# Substitutions in a nanobody against a Rubrivirga nucleotidyltransferase domain-containing protein

An aspartate in a loop, just past a helix ending in glutamate and phenylalanine, was the landmark of this site. It belonged to a nucleotidyltransferase domain-containing protein from Rubrivirga, of which the sequence below may be a single domain. The binder was a 114-residue nanobody (VHH).

Target sequence: MSTHADPAEDPLVRPLVAQIVAEFDPLRVVLFGSRAAGTARPDSDVDLLVVMPDGTPRRRAMVEIGARLPRPGVGIDLLVTTPAVLAQHGDNPGLVYREILRTGRTLYDAKAAPLLARAVL

Starting nanobody: QVQLVESGGGLVQAEGSLRLSCLVSGDTFSGSPMGWYRQAPGKQREFVARIAKRLGISYADSVRGRFTISKDNSKKTLYLQMGSLQPEDTAVYYCRLVRKEIYWGQGTQVTVSS

A model of the two together, with the target as the first chain:
């Protein structure tokens, strides 16, 4: 097994993604920050961008998703966005979305899941 | 085990209406997020609508105002009422349920002729 473990299988990350998917059915979950870049320390935050459908009240979603996540012993940095926000701002170098979209690792994509196979869960 | 069976698809003229149904068997129905996705020939599967306990109902921009998602817990059935149908709505429509696993139905074909 490689020493550069798949972030989707990371015991700090996998339960978070599973809970988000099971409770909120997002369109996509993207890992960003040091864990996505392979530069994380053991105590580094887990940085997640959750893409919810357009019309989702993003502030409420951030609060509700955050409240439902298990506590992994490190910090969790949670951002919630929608396709419309990404389309409007995803190429803007002054906003975090561009870096996340360029360097992040998609851990879950609702449209890519096969008919009977488990996704990241 | 959970099974999802879609029905209600068919051929319809533009501006027409259809109601899709998704019957859930083998598990408790209420509480879990459910939704509809669709896949047109040669394209990736795309989100259509979702209904969930915590954050309510969401639609793709392309269908908002024309489609209505709903469910009937007593019949364990998810619905998609599709109105003002256009040829670009032609696709296989898939029901989806999320629990410990992600469940998809087999799909039902909707064809909208001009």
């Amino acid at each position: 097994m490689s020493t550069h473990a798949d972030p989707a299988e990371d015991p700090l990350v996998r339960p978070l993604v599973a809970q988000i998917v099971a409770e909120f059915d997002p369109l996509r979950v993207v890992l960003f920050g040091s864990r996505a870049a392979g530069t994380a320390r053991p105590d580094s935050d887990v940085d997640l961008l959750v893409v919810m459908p357009d019309g989702t009240p993003r502030r409420r979603a951030m609060v509700e998703i955050g409240a439902r996540l298990p506590r992994p012993g490190v910090g969790i940095d949670l951002l919630v966005t929608t396709p419309a926000v990404l389309a409007q701002h995803g190429d803007n170098p002054g906003l975090v979305y561009r870096e996340i979209l360029r360097t992040g690792r998609t851990l879950y994509d609702a449209k890519a899941a096969p008919l009977l196979a488990r996704a990241v869960l | 085990q959970v099974q999802l069976v879609e029905s209600g698809g068919g051929l319809v003229q533009a501006e027409g209406s259809l109601r899709l149904s998704c019957l859930v068997s083998g598990d408790t129905f209420s509480g879990s997020p459910m939704g509809w996705y669709r896949q047109a020939p040669g394209k990736q599967r795309e989100f259509v609508a979702r209904i969930a306990k915590r954050l309510g109902i969401s639609y793709a921009d392309s269908v908002r105002g024309r489609f209505t998602i709903s469910k009937d817990n007593s019949k364990k059935t998810l619905y998609l009422q599709m109105g003002s149908l256009q040829p670009e709505d032609t696709a296989v429509y898939y029901c989806r349920l999320v629990r410990k696993e992600i469940y998809w139905g087999q799909g039902t074909q909707v064809t909208v002729s001009s």

All structures and effects described here were computed from models of the interface, and none was measured. Numbering runs sequentially along each chain and follows no antibody scheme. A script chose the substitutions, and each variant was built on and compared with the incumbent, the best design up to that point.

In the starting model, the target's aspartate, D25, was surrounded by binder P33 from CDR1, R50 from CDR2, and R96 and V98 from CDR3. Binder R54 and L55 lay against target F24, while framework residues Y37 and F47 extended the interface to target A110, L27 and P53.

## Variant 1: K53R

K53R in CDR2 was predicted to be neutral, so the starting design stayed the incumbent. Neither lysine nor arginine held a persistent contact with the target, and the exchange preserved the positive charge.

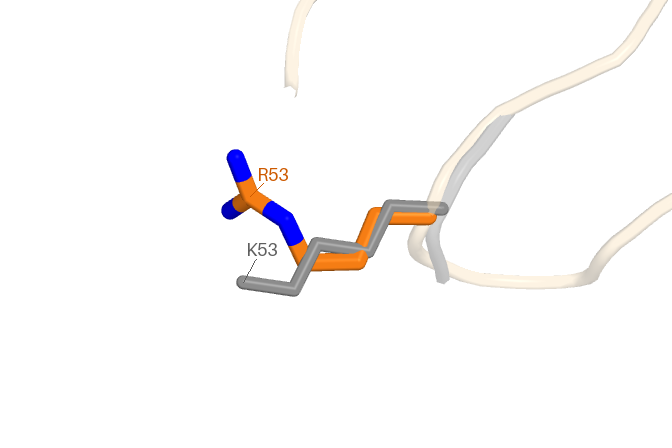
K53R is shown with the old side chain in gray and the new one in orange; target residues, blue in the close-ups, are too distant to appear here. The close-ups each come from a single predicted structure, whose polar contacts are dashed; some don't hold up in repeat predictions, and the text doesn't count them.

## Variant 2: E101N

Predicted binding was essentially unchanged by E101N in CDR3, and the substitution was not kept. The glutamate had only grazed target L121, and the asparagine found no lasting partner. The negative charge seemed to matter little at this edge of the interface.

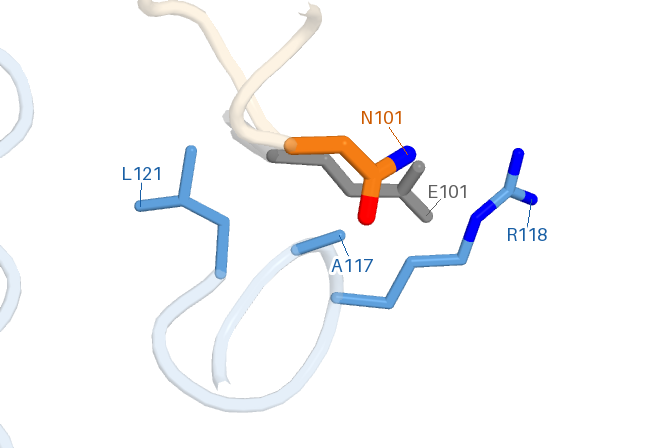
E101N is shown with target A117, R118 and L121.

## Variant 3: L55F

With L55F in CDR2, predicted affinity rose, and this variant became the incumbent. Leucine had rested against target F24, R60 and A61. Phenylalanine kept those neighbours and also reached target T56, P57 and E64.

The larger ring probably filled this hollow more completely, since the aliphatic stems of arginine and glutamate can offer a good surface to an aromatic group. Nearby, binder K53 and R54 settled against target E23, with R54 forming a backbone-to-backbone hydrogen bond to it. Binder V98, however, lost contact with target D25.

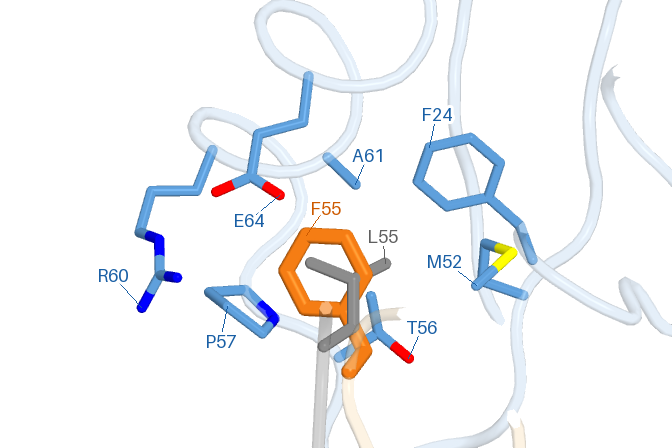
L55F is shown among target F24, M52, T56, P57, R60, A61 and E64.

## Variant 4: Y59A/R96K/E101Y

Y59A/R96K/E101Y was predicted to be strongly deleterious and was discarded. In CDR3, K96 retained the arginine's salt bridge to target D25 and hydrogen bond to target Y108, while Y101 gained packing against target R118 and A119. Position 59 in CDR2 only brushed target D54 with either side chain.

The framework picked up contacts around target A113 and L115, but binder Y37, R50 and K53 lost their packing against target K111, P53 and E23, respectively. These mixed changes did not explain so large a drop, and no single substitution could be blamed.

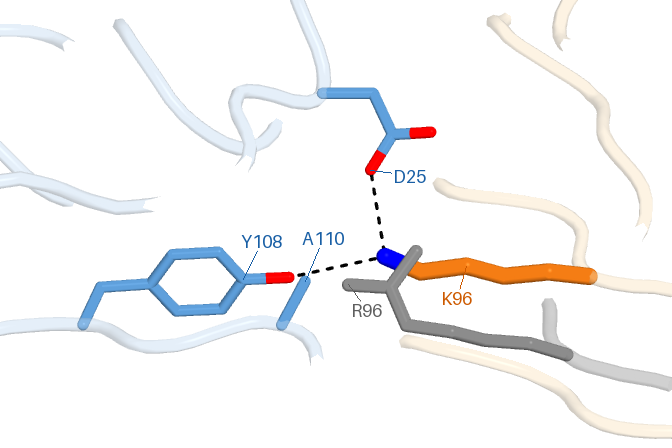
R96K is shown with target D25, Y108 and A110.

## Variant 5: R50V

Predicted affinity fell sharply with R50V in CDR2, so arginine stayed. It had hydrogen bonded to the backbone of target F24 and lain against target D25 and P53. Valine kept only the D25 contact, and binder F55 also lost touch with target P57. A short nonpolar side chain has neither the reach nor the hydrogen bond donors of arginine, which likely made it a poor match for the backbone and carboxylate here.

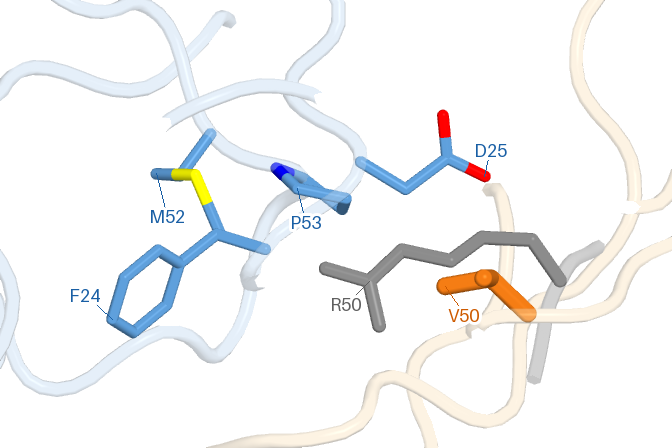
R50V is shown beside target F24, D25, M52 and P53.

## Variant 6: R54L

R54L in CDR2 reduced predicted binding and was not carried forward. The arginine had sat close to target R68, a potentially repulsive pairing, but it had also packed against target E23, F24 and R68. Leucine touched only F24. The backbone hydrogen bond to target E23 disappeared, as did binder K53's packing on that residue. These losses apparently outweighed any relief from separating like charges.

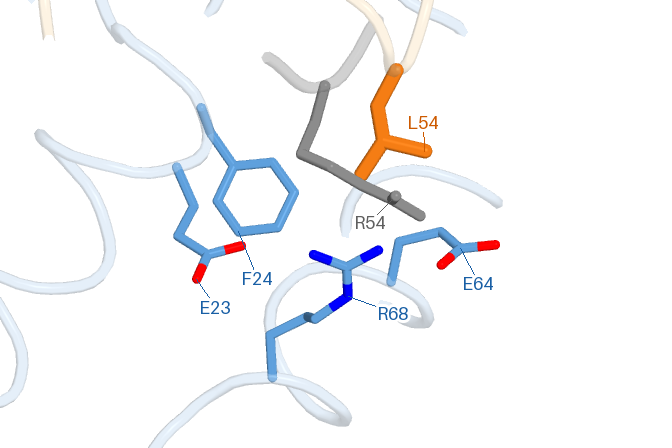
R54L is shown with target E23, F24, E64 and R68.

## Variant 7: R54Y

R54Y was predicted to be deleterious, leaving the L55F design as the incumbent. Tyrosine preserved the packing against target E23, F24 and R68 and even hydrogen bonded to R68. As with leucine, though, the backbone bond to target E23 and binder K53's contact with it were lost. This suggested that the loop's seating on E23, perhaps helped by a positive charge, mattered more than a new side-chain bond.

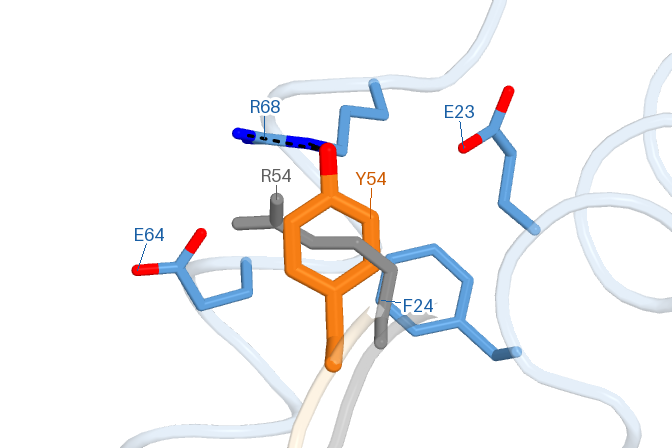
R54Y is shown alongside target E23, F24, E64 and R68.

## Variant 8: F55I

F55I lowered predicted affinity, and phenylalanine was retained. Isoleucine still met target F24, A61 and E64 but no longer reached T56, P57 or R60. Binder K53's packing and R54's backbone bond with target E23 also went, and a new hydrogen bond from binder S58 to target T56 did not compensate. Together with the original leucine, this suggested that the hollow suited a broad ring better than a smaller aliphatic group.

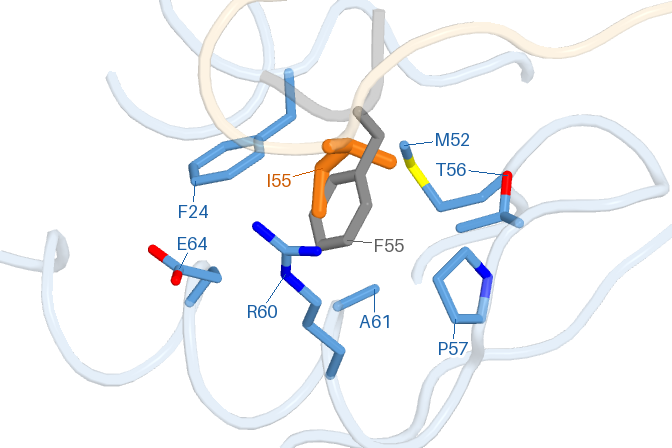
F55I is shown among target F24, M52, T56, P57, R60, A61 and E64.

## Variant 9: V98I

Predicted binding improved with V98I in CDR3, making L55F/V98I the incumbent. In the L55F background, valine had packed only against target V21. Isoleucine kept that contact and restored the one with target D25. Its extra carbon plausibly closed a small gap while preserving the branched, nonpolar shape that suited V21.

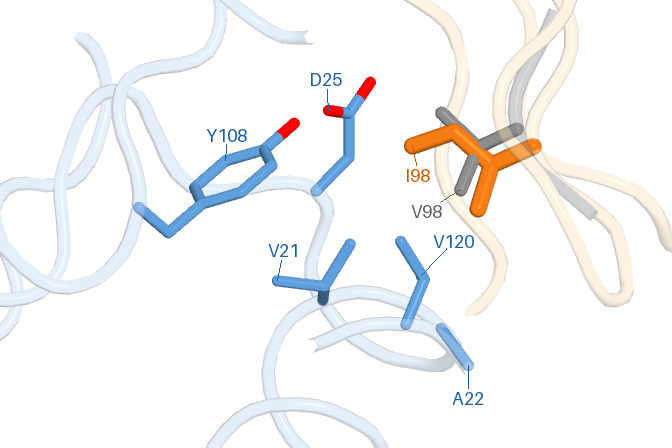
V98I is shown with target V21, A22, D25, Y108 and V120.

## Variant 10: R54I

R54I caused a large fall in predicted affinity and was dropped. Isoleucine packed against target F24, E64 and R68, and its backbone hydrogen bonded to target R60, but it gave up the arginine's packing and backbone bond with target E23. Binder K53 also came away from E23, and binder I98 shifted from target V21 to A22.

Leucine, tyrosine and isoleucine had thus all loosened the modelled hold on E23. Branching near the backbone may have added strain here, although the contacts alone did not account for the larger penalty.

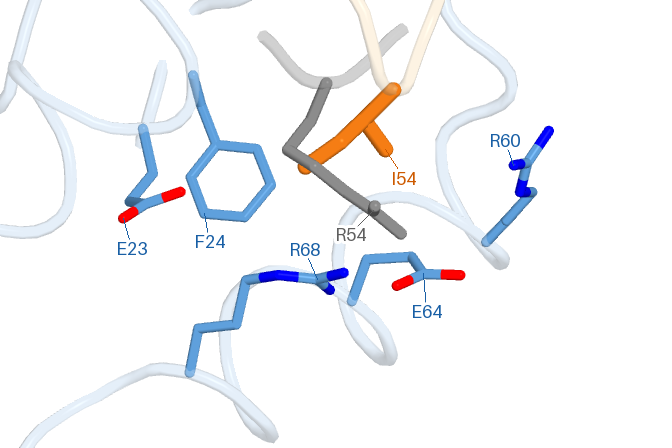
R54I is shown with target E23, F24, R60, E64 and R68.

## Variant 11: S32N/K53R/E101N

The combination S32N/K53R/E101N was predicted to be neutral, and the incumbent stood. By now binder K53 formed a salt bridge with target E23, which arginine reproduced, so either basic residue appeared to serve. Position 32 in CDR1 had no stable contact before or after, and N101 merely skimmed target L121.

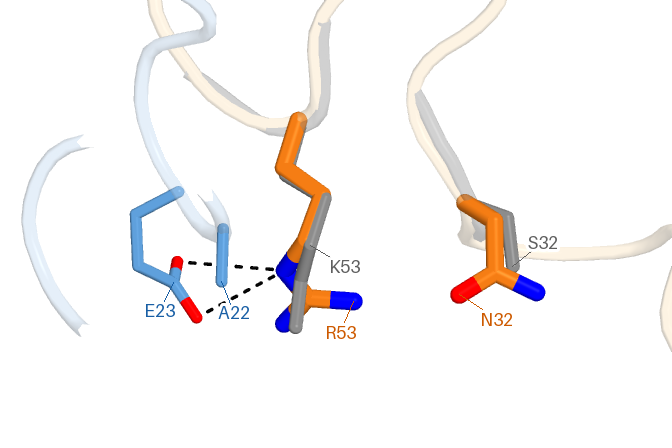
K53R and S32N are shown with target A22 and E23.

## Variant 12: A52D

Predicted binding was reduced by A52D in CDR2, so alanine remained. It had been tucked against target F24, whereas aspartate made no steady contact. Binder K53's packing and R54's backbone bond with target E23 were lost again. A carboxylate was probably unwelcome beside a phenyl ring flanked by the target's acidic E23 and D25.

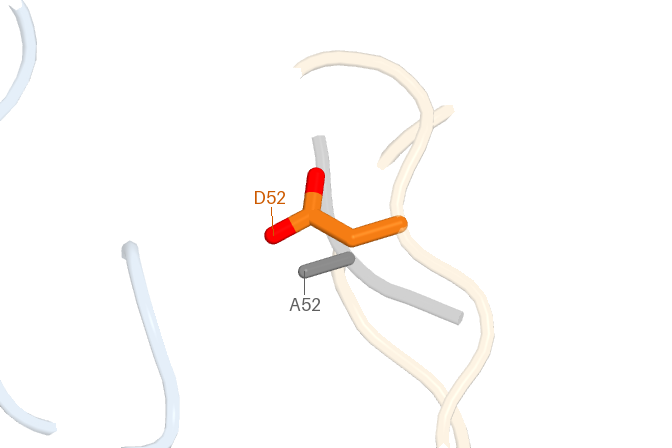
A52D is shown with the old binder laid onto the new pose and no target residue near enough to draw.

## Variant 13: M34V/S58A/E101N

M34V/S58A/E101N was predicted to be beneficial, and all three substitutions joined the incumbent. Position 34 in CDR1 and position 101 in CDR3 had no persistent target contact before or after. In CDR2, A58 lay against target P53, as serine had.

The gains appeared elsewhere: binder R50 formed a salt bridge with target D25, binder R96 packed against target A110, and binder D61 met target D54. Alanine may have suited the nonpolar proline ring, or valine may have adjusted the nanobody's interior. E101N had been neutral in earlier backgrounds, but neither of its companions was tested alone, so the credit belonged to the set.

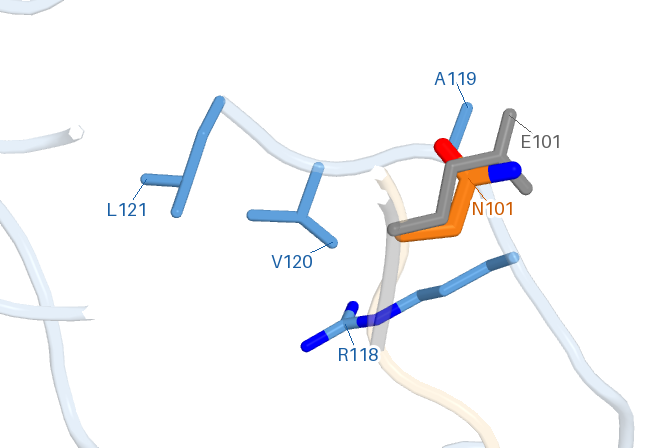
E101N is shown with target R118, A119, V120 and L121.

## Variant 14: A52V/F55H/I102F

With A52V/F55H/I102F, predicted binding was greatly reduced, and the variant was set aside. It could not be placed reliably on the target, so its contacts could not be read. In the incumbent, A52 had lightly touched target E23, F24 and D25, F55 had filled the hollow by target F24, and I102 in CDR3 had rested on target Y108. Crowding from the larger residues or the polarity of histidine could have contributed, but the effects were inseparable.

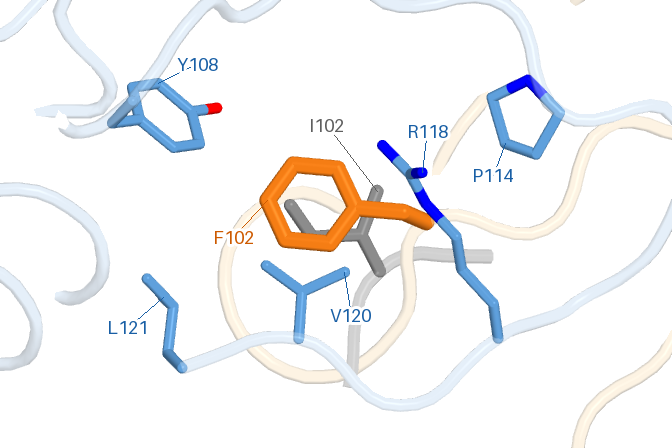
I102F is shown with target Y108, P114, R118, V120 and L121, with the variant laid onto the earlier design's pose.

## Variant 15: R50K/R96F/K100F

Predicted affinity fell steeply for R50K/R96F/K100F, and the incumbent was kept. Here too, the model gave no trustworthy binding orientation. Binder R50 and R96 had both formed salt bridges with target D25, with R50 also bonding to the backbone of target F24 and D25, and R96 to target Y108 and the backbone of A110. K100 in CDR3 had no regular partner.

Lysine offers a narrower range of hydrogen bonds than arginine, and a phenyl ring offers no conventional ones. Disruption of the polar network around D25 was therefore a reasonable, though unproven, explanation.

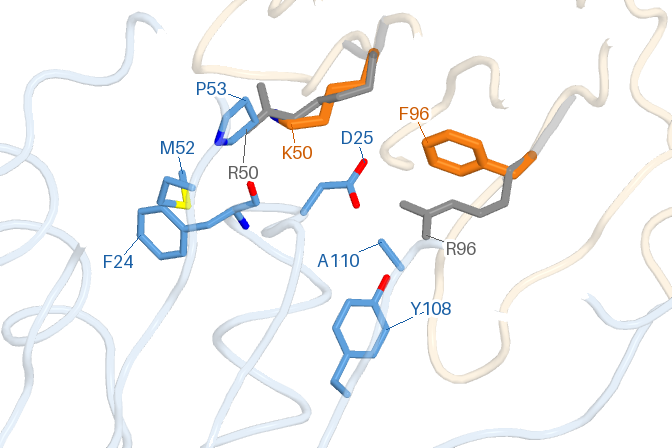
R50K and R96F are shown with target F24, D25, M52, P53, Y108 and A110, with the variant laid onto the earlier design's pose.

## Variant 16: P33L/F55H/Y103F

P33L/F55H/Y103F was predicted to be severely deleterious and was not adopted. The nanobody docked differently. H55 left the hollow that phenylalanine had occupied, hydrogen bonding to target D25 and touching target A110. In CDR1, L33 met target F24, whereas proline had lain on D25. Position 103 in CDR3 stayed out of steady contact. Both variants containing F55H fared very poorly, but each carried other substitutions, so histidine remained only a suspect.

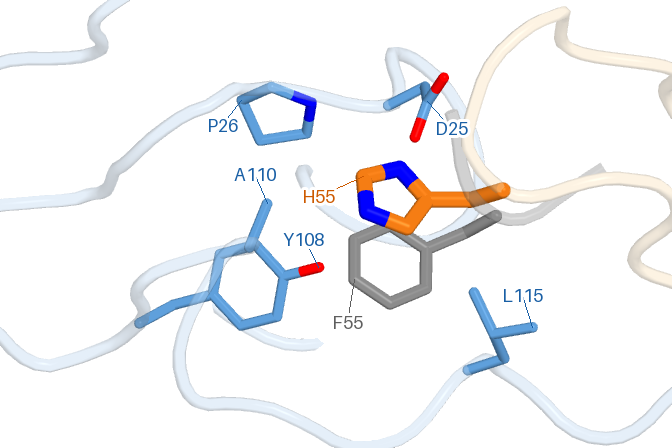
F55H is shown with target D25, P26, Y108, A110 and L115, with the old binder laid onto the new pose.

## Variant 17: I98T

I98T reduced predicted binding, and isoleucine stayed. Where isoleucine had packed against target V21 and D25, threonine made only glancing contact with those residues and with target Y108. Both valine and threonine had ranked below isoleucine, consistent with a preference for enough nonpolar bulk to span this gap.

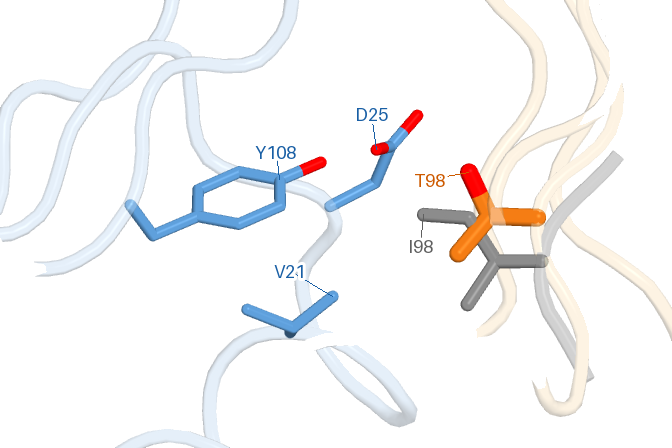
I98T is shown with target V21, D25 and Y108.

## The resulting design

The best design overall was M34V/L55F/S58A/V98I/E101N. Its predicted binding was greatly improved over the start, and its interface was modelled with confidence.

Final nanobody: QVQLVESGGGLVQAEGSLRLSCLVSGDTFSGSPVGWYRQAPGKQREFVARIAKRFGIAYADSVRGRFTISKDNSKKTLYLQMGSLQPEDTAVYYCRLIRKNIYWGQGTQVTVSS

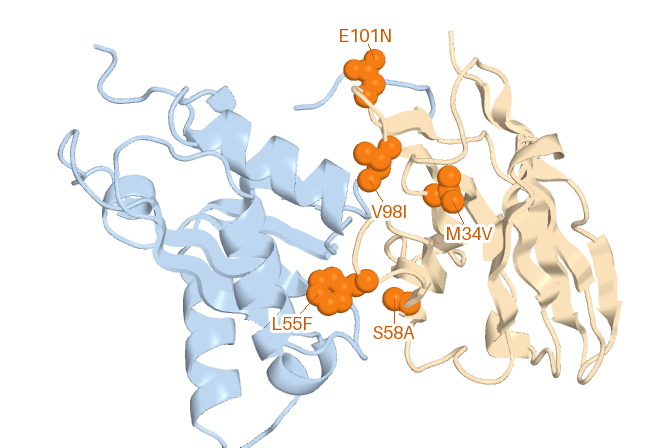
The whole final complex is shown with the target in pale blue, the binder in pale orange and the side chains that differ from the start as orange spheres.

## What this target wanted from a binder

The predictions favored arginines at binder positions 50 and 96, where they could pair with target D25 and hydrogen bond to nearby backbone and Y108. They also favored phenylalanine at 55, in the hollow lined by target F24, P57, R60, A61 and E64, and isoleucine at 98, against target V21 and D25. At target E23, the preferred partners were arginine at binder position 54, despite the nearby target R68, and either lysine or arginine at 53.

Binder P33 and I102, with framework residues including Y37 and F47, supplied the surrounding packing, although none was varied alone. V34, A58 and N101 were favored as a group, while positions 32 and 101 tolerated asparagine with little predicted effect.

The predictions argued against a short nonpolar residue at binder position 50, an acid at 52, uncharged replacements at 54, smaller aliphatic side chains at 55 and a small polar one at 98. Many of those substitutions also weakened CDR2's modelled contact with target E23, so the favored binder kept that loop seated on the end of the helix while enclosing D25 with arginines and close nonpolar packing.